# Designing a minibinder against a bacterial PaaI family thioesterase

The target is a bacterial PaaI family thioesterase.

Target sequence: MSDMNDTTNPLVELFRASIGKKLEGAPPFTAWLDGRILSAGVGEIEMQFVVRPEMANPTGLLHGGVQAAIIDDVFGMTAATLGDEGFRISVDLHVNFIDKVKVGDTVTARAKVLRNGRRITYAVCELRDSFGNLVARGDTNQLKTTFVPDYQKQLKNDPA

Starting binder: MSEEIREIVEEMAANRARELGGVEKIVIEDFPEERLVRYILHFEDGRTTYSPTYSYRLLELAL

In silico complex, binder last:
Amino acid sequence: MSDMNDTTNPLVELFRASIGKKLEGAPPFTAWLDGRILSAGVGEIEMQFVVRPEMANPTGLLHGGVQAAIIDDVFGMTAATLGDEGFRISVDLHVNFIDKVKVGDTVTARAKVLRNGRRITYAVCELRDSFGNLVARGDTNQLKTTFVPDYQKQLKNDPA
Amino acid sequence: MSEEIREIVEEMAANRARELGGVEKIVIEDFPEERLVRYILHFEDGRTTYSPTYSYRLLELAL
């Protein structure tokens, strides 16, 4: 007897269906980043972001804090493609800022899960400009918690 | 620290060691009175690096 859940991850299918599109229903911070999925697989996501003026530091370059936020947000989406129940939290985030990107350019984040251990998921992310130059690189240990987020509880509503 | 906490920290440390390369020894340092723990990486070239301390309370969210 085949179990459909053993061979597919609904979030991967949802992310693939969203390629090139605005992410409908995204949490406010993810929506503010306003990224577009370019590809998705189990443990892997590639997303593109336009560098807007409000994302810049005073010199017109993509703010390091926004780079870290992009990397961290993409890590969360990448972890979701693993299909595990519950919520992961980042217990560290290491980011190296390597080169600059100007307002008006795009950046592409490519994140991969390198190890999905018993209690820790480890992922890396590279942020590259439109010429393919490495702009930033991050890695994270994410703790697999037993916490079920409120929106998952609401999807399982008890009748009122 | 519990064995489960040790296992979590060992996992984190191994991931960092693989990413950085050149690590010859990993040490887990426990601070049970403060309920904190960290890992220490000893490199083949003699360098030593320290993780932040992680709280038992945070790591227990996985248990």

The structures and outcomes described here are all model predictions, untested by experiment.

## Round 1: E4L+E11M+R18H

In the binder's first helix, Glu4 rests against target Arg119, Glu11 touches Gly117 and Ile120 and hydrogen-bonds to the backbone of Arg118 and Arg119, and Arg18 sits near the like-charged target Arg115. With these mutations, engagement is predicted to be impaired.

Leu4 keeps its contact, Met11 meets target Arg115 and Ile120, and His18 has no steady partner. Losing the backbone hydrogen bonds may contribute, but the mutations cannot be separated.

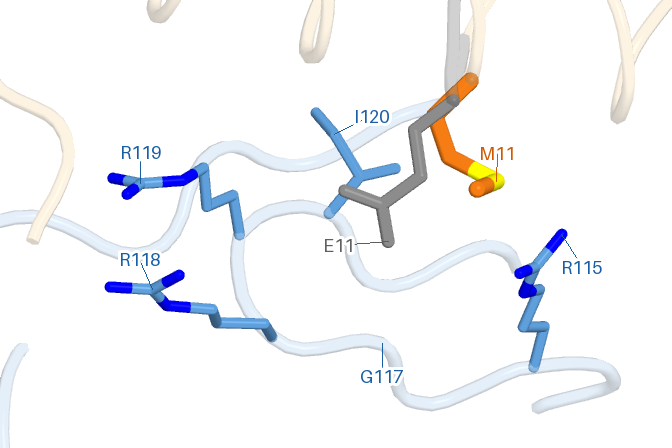
E11M beside target Arg115, Arg118, Arg119 and Ile120, with the old side chain gray, the new one orange and target residues blue. Each close-up shows one of several predicted models, with close polar atoms joined by dashes; the discussion ignores those that don't recur across predictions.

## Round 2: I8M+I40V

Binder Ile8, in the first helix, lies against target Arg119, Ile120 and Leu143; Ile40, in the second strand, has no steady target contact. Benchmarked against the best design so far, this variant ranks higher for predicted binding and is carried forward.

Met8 retains Arg119 and Ile120, while Val40 stays off the interface. The contacts don't explain the gain. Binder Glu11 loses its backbone hydrogen bonds here too, so they seem dispensable.

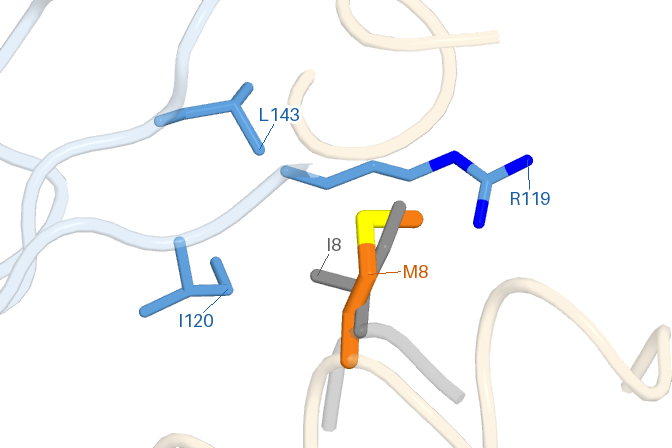
I8M beside target Arg119, Ile120 and Leu143.

## Round 3: R16H+Y39F

Binder Arg16, in the first helix, leans on target His94 and forms a salt bridge with Asp139. Tyr39, in the second strand, grazes target Asp92 and His94. The best design so far is expected to remain much the better binder.

His16 touches only His94, and Phe39 has no steady contact. The likely problem is that histidine is too short and weakly charged to pair with Asp139.

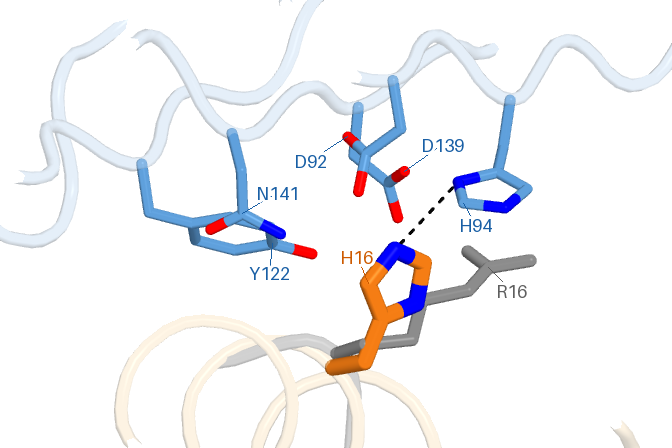
R16H with target His94 and Asp139.

## Round 4: E19L+Y50E

Binder Glu19, in the first helix, touches target Tyr122; Tyr50, in the third strand, has no steady target contact. Together, the mutations are predicted to enhance engagement, and both are kept.

Leu19 lies against Tyr122 and Asp139. It plausibly suits the aromatic ring while removing a negative charge near the aspartate, though Glu50 could contribute without touching the target.

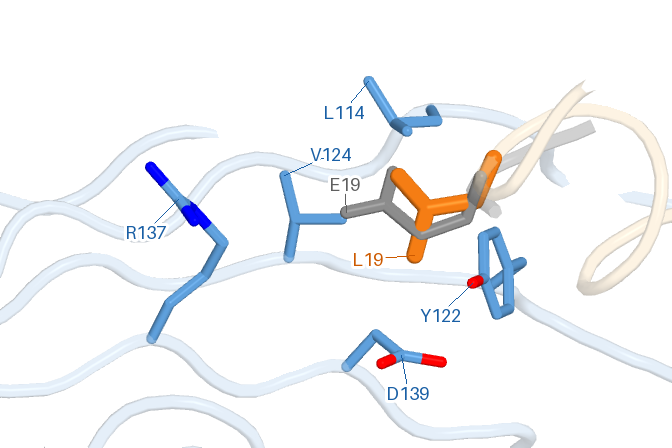
E19L among target Tyr122, Val124 and Asp139.

## Round 5: R16Q

This mutation alone replaces the binder arginine that contacts target His94 and pairs with Asp139. The variant ranks far below the best design so far for predicted binding.

Gln16 still touches His94 and even hydrogen-bonds to Asp139. A neutral partner apparently isn't enough; as with histidine, the salt bridge is gone.

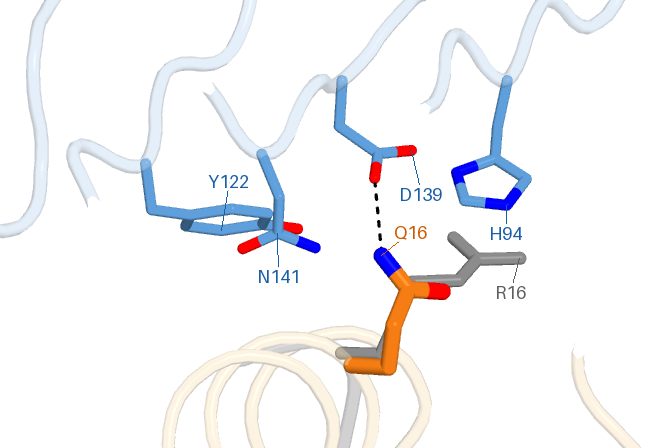
R16Q with target His94 and Asp139.

## Round 6: M12Q+L61K

Binder Met12, in the first helix, sits against target Ile120 and Asn141. Leu61, in the second helix, brushes target Ile89, Leu143, Thr145 and Thr146. The best design so far is predicted to bind far better than this variant.

Gln12 keeps methionine's neighbours and adds Val91, while Lys61 makes a backbone-to-backbone hydrogen bond with Thr146. Both put polar groups near hydrophobic surface, so either could be costly.

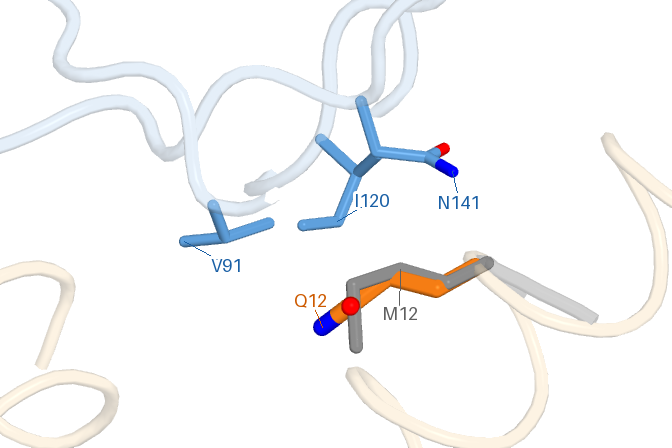
M12Q among target Val91, Ile120 and Asn141.

## Round 7: E11Y+Y54E

Binder Glu11 now touches just target Ile120. Tyr54, in the third strand, covers target Val91 and Asp92 and hydrogen-bonds to the latter. These mutations are expected to weaken engagement.

Tyr11 adds hydrogen bonds to target Arg115 and the Gly117 backbone, but Glu54 keeps only Val91. Replacing a hydrogen-bond donor with an acid near Asp92 may outweigh those additions.

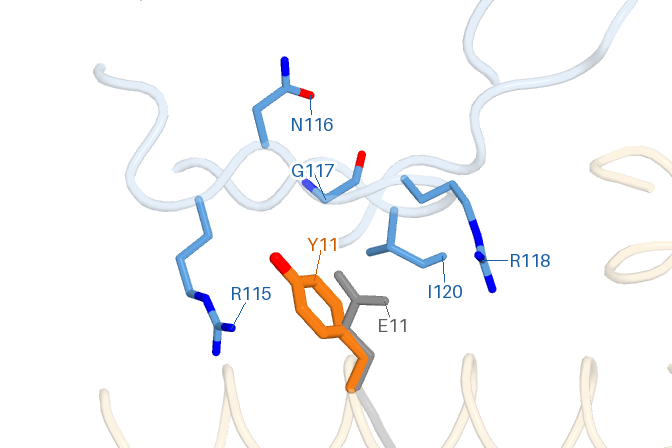
E11Y beside target Arg115, Gly117 and Ile120.

## Round 8: P52T

Binder Pro52, in the third strand, has no steady target contact. The threonine variant ranks above the best design so far for predicted binding and takes its place.

Thr52 hydrogen-bonds to target His94, and binder Leu59 now reaches target Leu143. The new hydroxyl probably helps, and threonine also suits a strand better than proline.

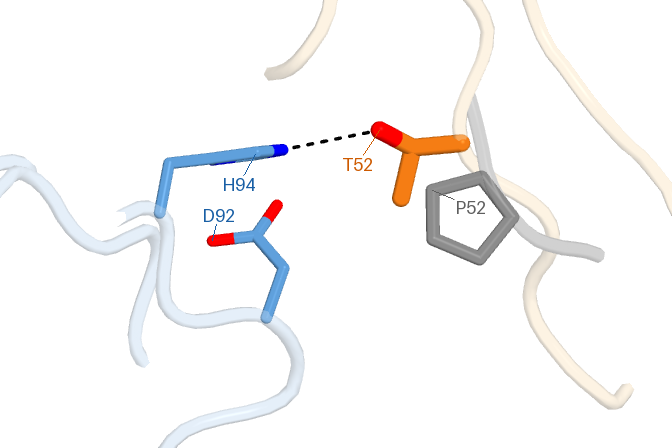
P52T beside target Asp92 and His94.

## Round 9: S55A+L58M

Binder Ser55, in the third strand, makes no steady target contact; Leu58, in the second helix, rests on target Ile89 and Val91. The best design so far is expected to remain far stronger.

Met58 keeps both neighbours and Ala55 gains none. Elsewhere, binder Glu7 gains salt bridges to target Arg118 and Arg119, but Thr52 loses its bond to His94 and Leu19 leaves target Val124, suggesting that the binder shifts.

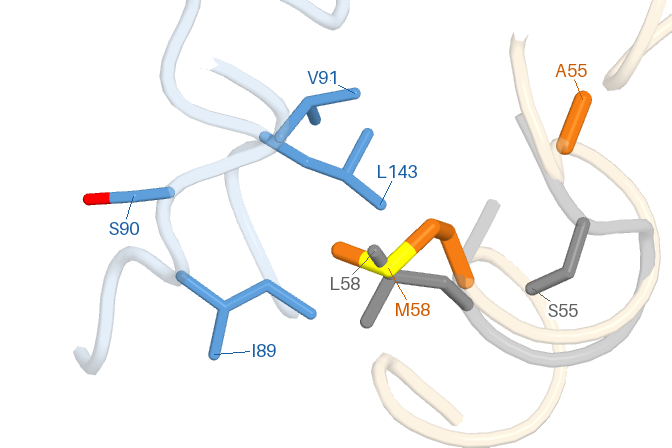
L58M and S55A with target Ile89, Val91 and Leu143.

## Round 10: L58M

Here binder Leu58, against target Ile89 and Val91, changes by itself. Predicted engagement is roughly preserved, and the mutation is not adopted.

Met58 touches only Val91, which seems sufficient. The previous loss therefore points to S55A or the pairing; perhaps serine supports the binder's local structure.

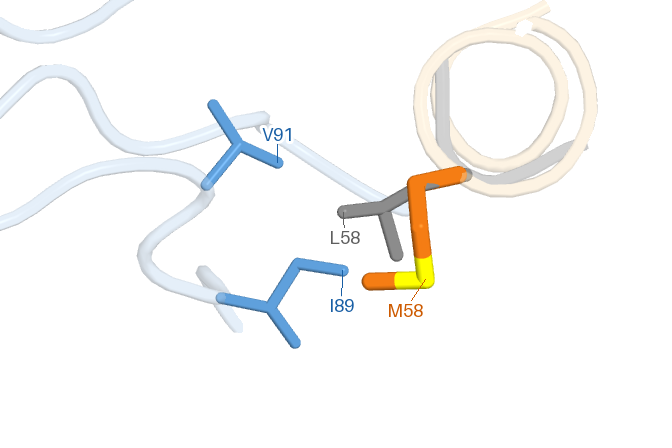
L58M beside target Ile89 and Val91.

## Round 11: L58Y+L59F

These mutations replace neighbouring leucines in the binder's second helix: Leu58 on target Ile89 and Val91, and Leu59 on Leu143. Predicted binding ranks far below that of the best design so far.

Tyr58 keeps only Ile89, Phe59 merely grazes Leu143, and binder Thr52 again loses His94. The rings may be too bulky for the helix to seat properly.

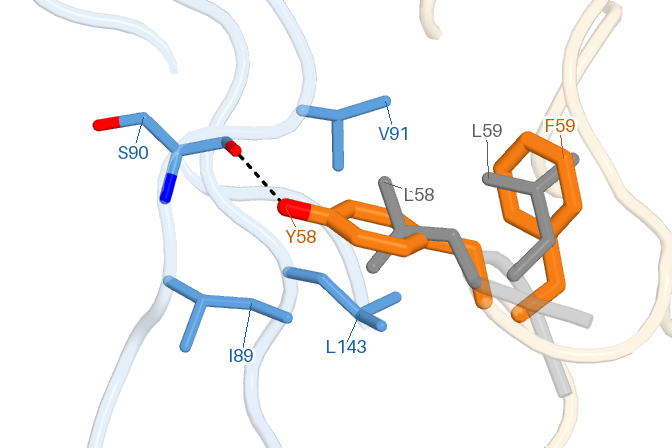
L58Y and L59F with target Ile89, Val91 and Leu143.

## Round 12: E4S+E11Y+L59W

Binder Glu4 brushes target Arg119, Glu11 touches Ile120, and Leu59 touches Leu143. The best design so far is predicted to outperform this variant by a wide margin.

Ser4 loses contact, Tyr11 repeats its hydrogen bonds, and Trp59 spans target Val91 and Leu143. The bond from Thr52 to His94 disappears, so bulk at position 59 is again a suspect, though not isolated.

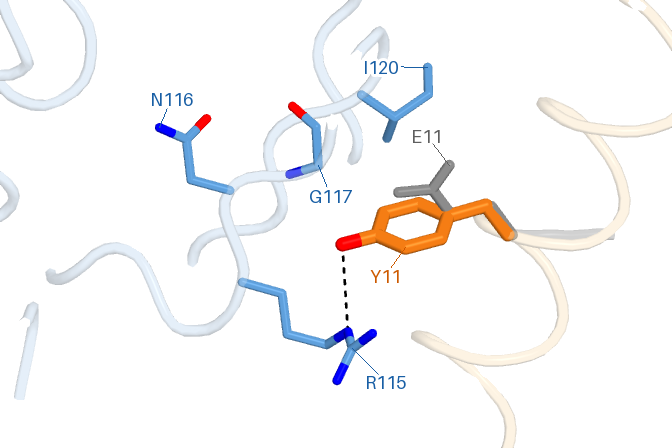
E11Y with target Arg115, Gly117 and Ile120.

## Round 13: N15L+Y39F+Y54E

Binder Asn15, in the first helix, touches target Tyr122 and hydrogen-bonds to Asn141. Tyr39 skims His94, and Tyr54 contacts Val91 and bonds to Asp92. Engagement is expected to be severely impaired.

The binder cannot be placed reliably, so new contacts are unknown. Leucine cannot replace the asparagine's hydrogen bond, and glutamate may repel Asp92.

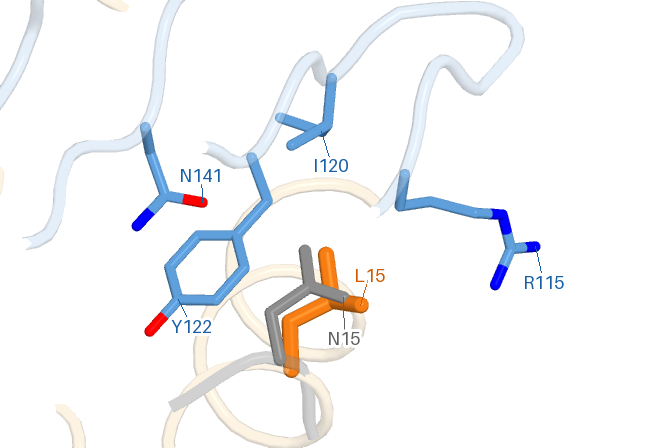
N15L with target Tyr122 and Asn141.

## Round 14: L58I

Binder Leu58, contacting target Ile89 and Val91, becomes its branched isomer. The variant ranks about level with the best design so far for predicted binding, and leucine stays.

Like methionine, Ile58 touches only Val91. This position seems to tolerate similarly sized hydrophobic side chains.

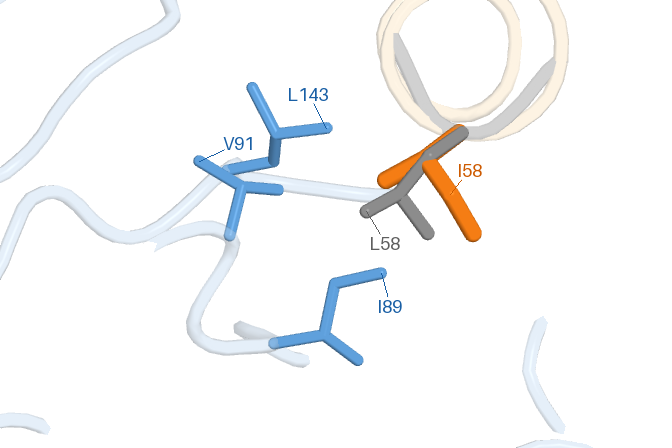
L58I beside target Ile89 and Val91, with the old binder laid onto the new pose.

## Round 15: A14G+T48P+L58M

Binder Ala14, in the first helix, and Thr48, in a loop, have no steady target contacts; Leu58 touches target Ile89 and Val91. This variant is predicted to outperform the best design so far, and all three mutations are kept.

Met58 touches Val91, while Gly14 and Pro48 remain off the interface. Since L58M alone was neutral, the gain probably involves one or both of the others. Proline might stiffen the loop, but the contacts offer no explanation.

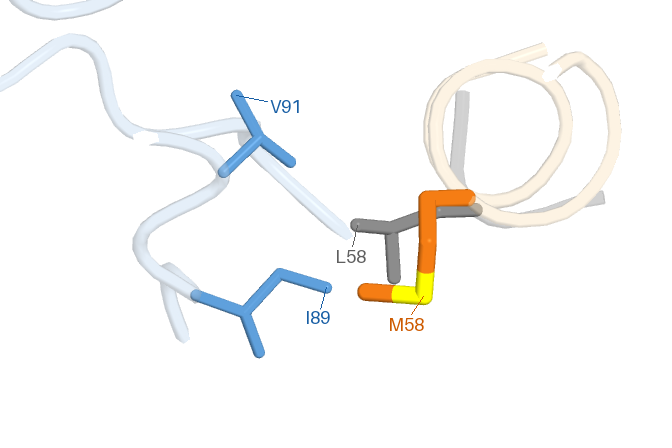
L58M with target Ile89 and Val91.

## Round 16: L19H+Y39L

Binder Leu19 sits among target Tyr122, Val124 and Asp139, while Tyr39 lightly touches His94. These mutations are expected to weaken engagement.

His19 keeps the same neighbours, and Leu39 has no steady contact. A polar ring may suit this partly hydrophobic patch less well, although losing Tyr39 could also matter.

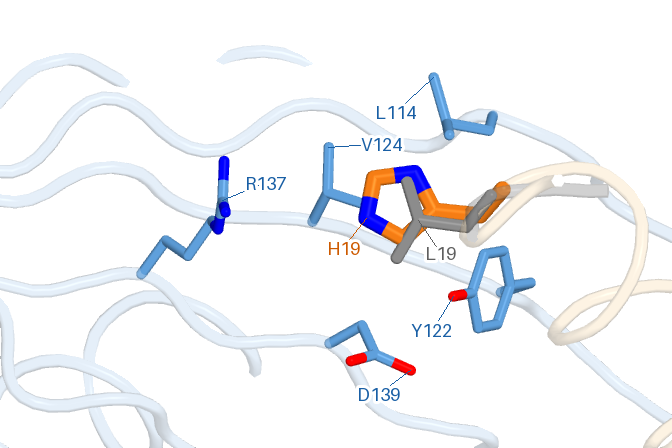
L19H among target Tyr122, Val124 and Asp139.

## Round 17: Y39F+Y54R+A62R

Binder Tyr39 grazes target His94, and Tyr54 contacts Val91 and Asp92. Ala62, in the second helix, touches target Leu143 and hydrogen-bonds through its backbone to Arg119. Predicted binding ranks far below that of the best design so far.

No reliable complex emerges. Arg62 might crowd Leu143 or repel Arg119, and Arg54 gives up the ring over Val91, but neither explanation is isolated.

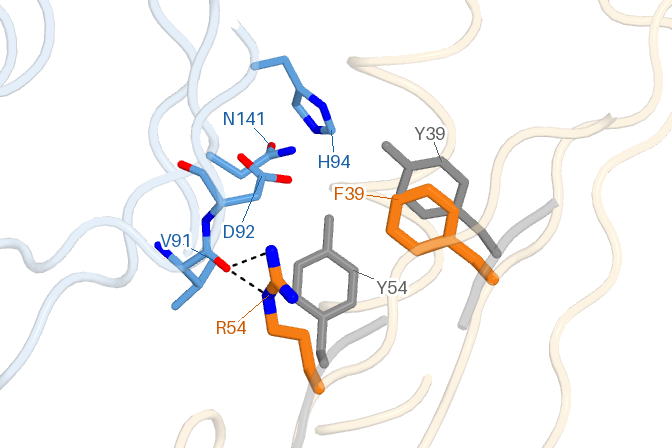
Y54R and Y39F with target Val91, Asp92 and His94.

## What this target wants

The best design overall comes from round 15 and carries I8M+A14G+E19L+I40V+T48P+Y50E+P52T+L58M. Its interface is confidently modelled, and its predicted binding ranks far above the starting binder's.

Final binder: MSEEIREMVEEMAGNRARLLGGVEKIVIEDFPEERLVRYVLHFEDGRPTESTTYSYRMLELAL

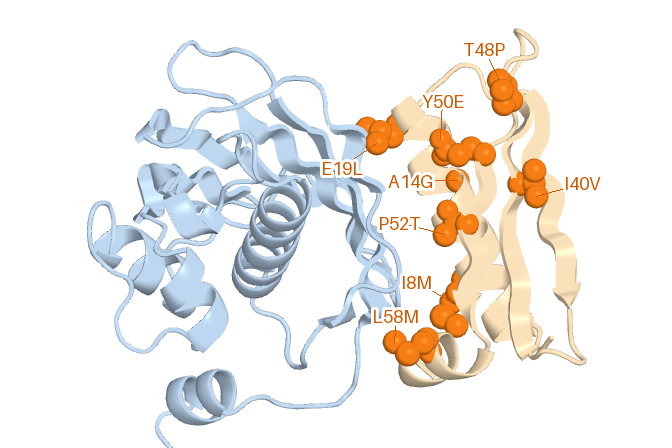
The final complex, with the target pale blue, the binder pale orange and side chains that differ from the start as orange spheres.

The predictions favor hydrophobic contact across the target's strands, secured by specific polar pairs. The clearest evidence, from single mutations, supports binder Arg16 for its salt bridge to target Asp139 and Thr52 for its hydrogen bond to His94. Combined mutations also argue for keeping binder Asn15, bonded to Asn141, and Tyr54, over Val91 and Asp92.

Around these, the predictions favor binder Met8 and Met12 against target Ile120, Leu19 against Tyr122 and Val124, leucine, isoleucine or methionine at position 58 against Val91, and Leu59 and Ala62 against Leu143.

They disfavor neutralizing binder position 16 and, less certainly, aromatics at 58 and 59, polar replacements at 12 and 19, charges at 54, and removing Tyr39 or Ser55. Extra contacts alone, like those of Tyr11, do not ensure better predicted binding.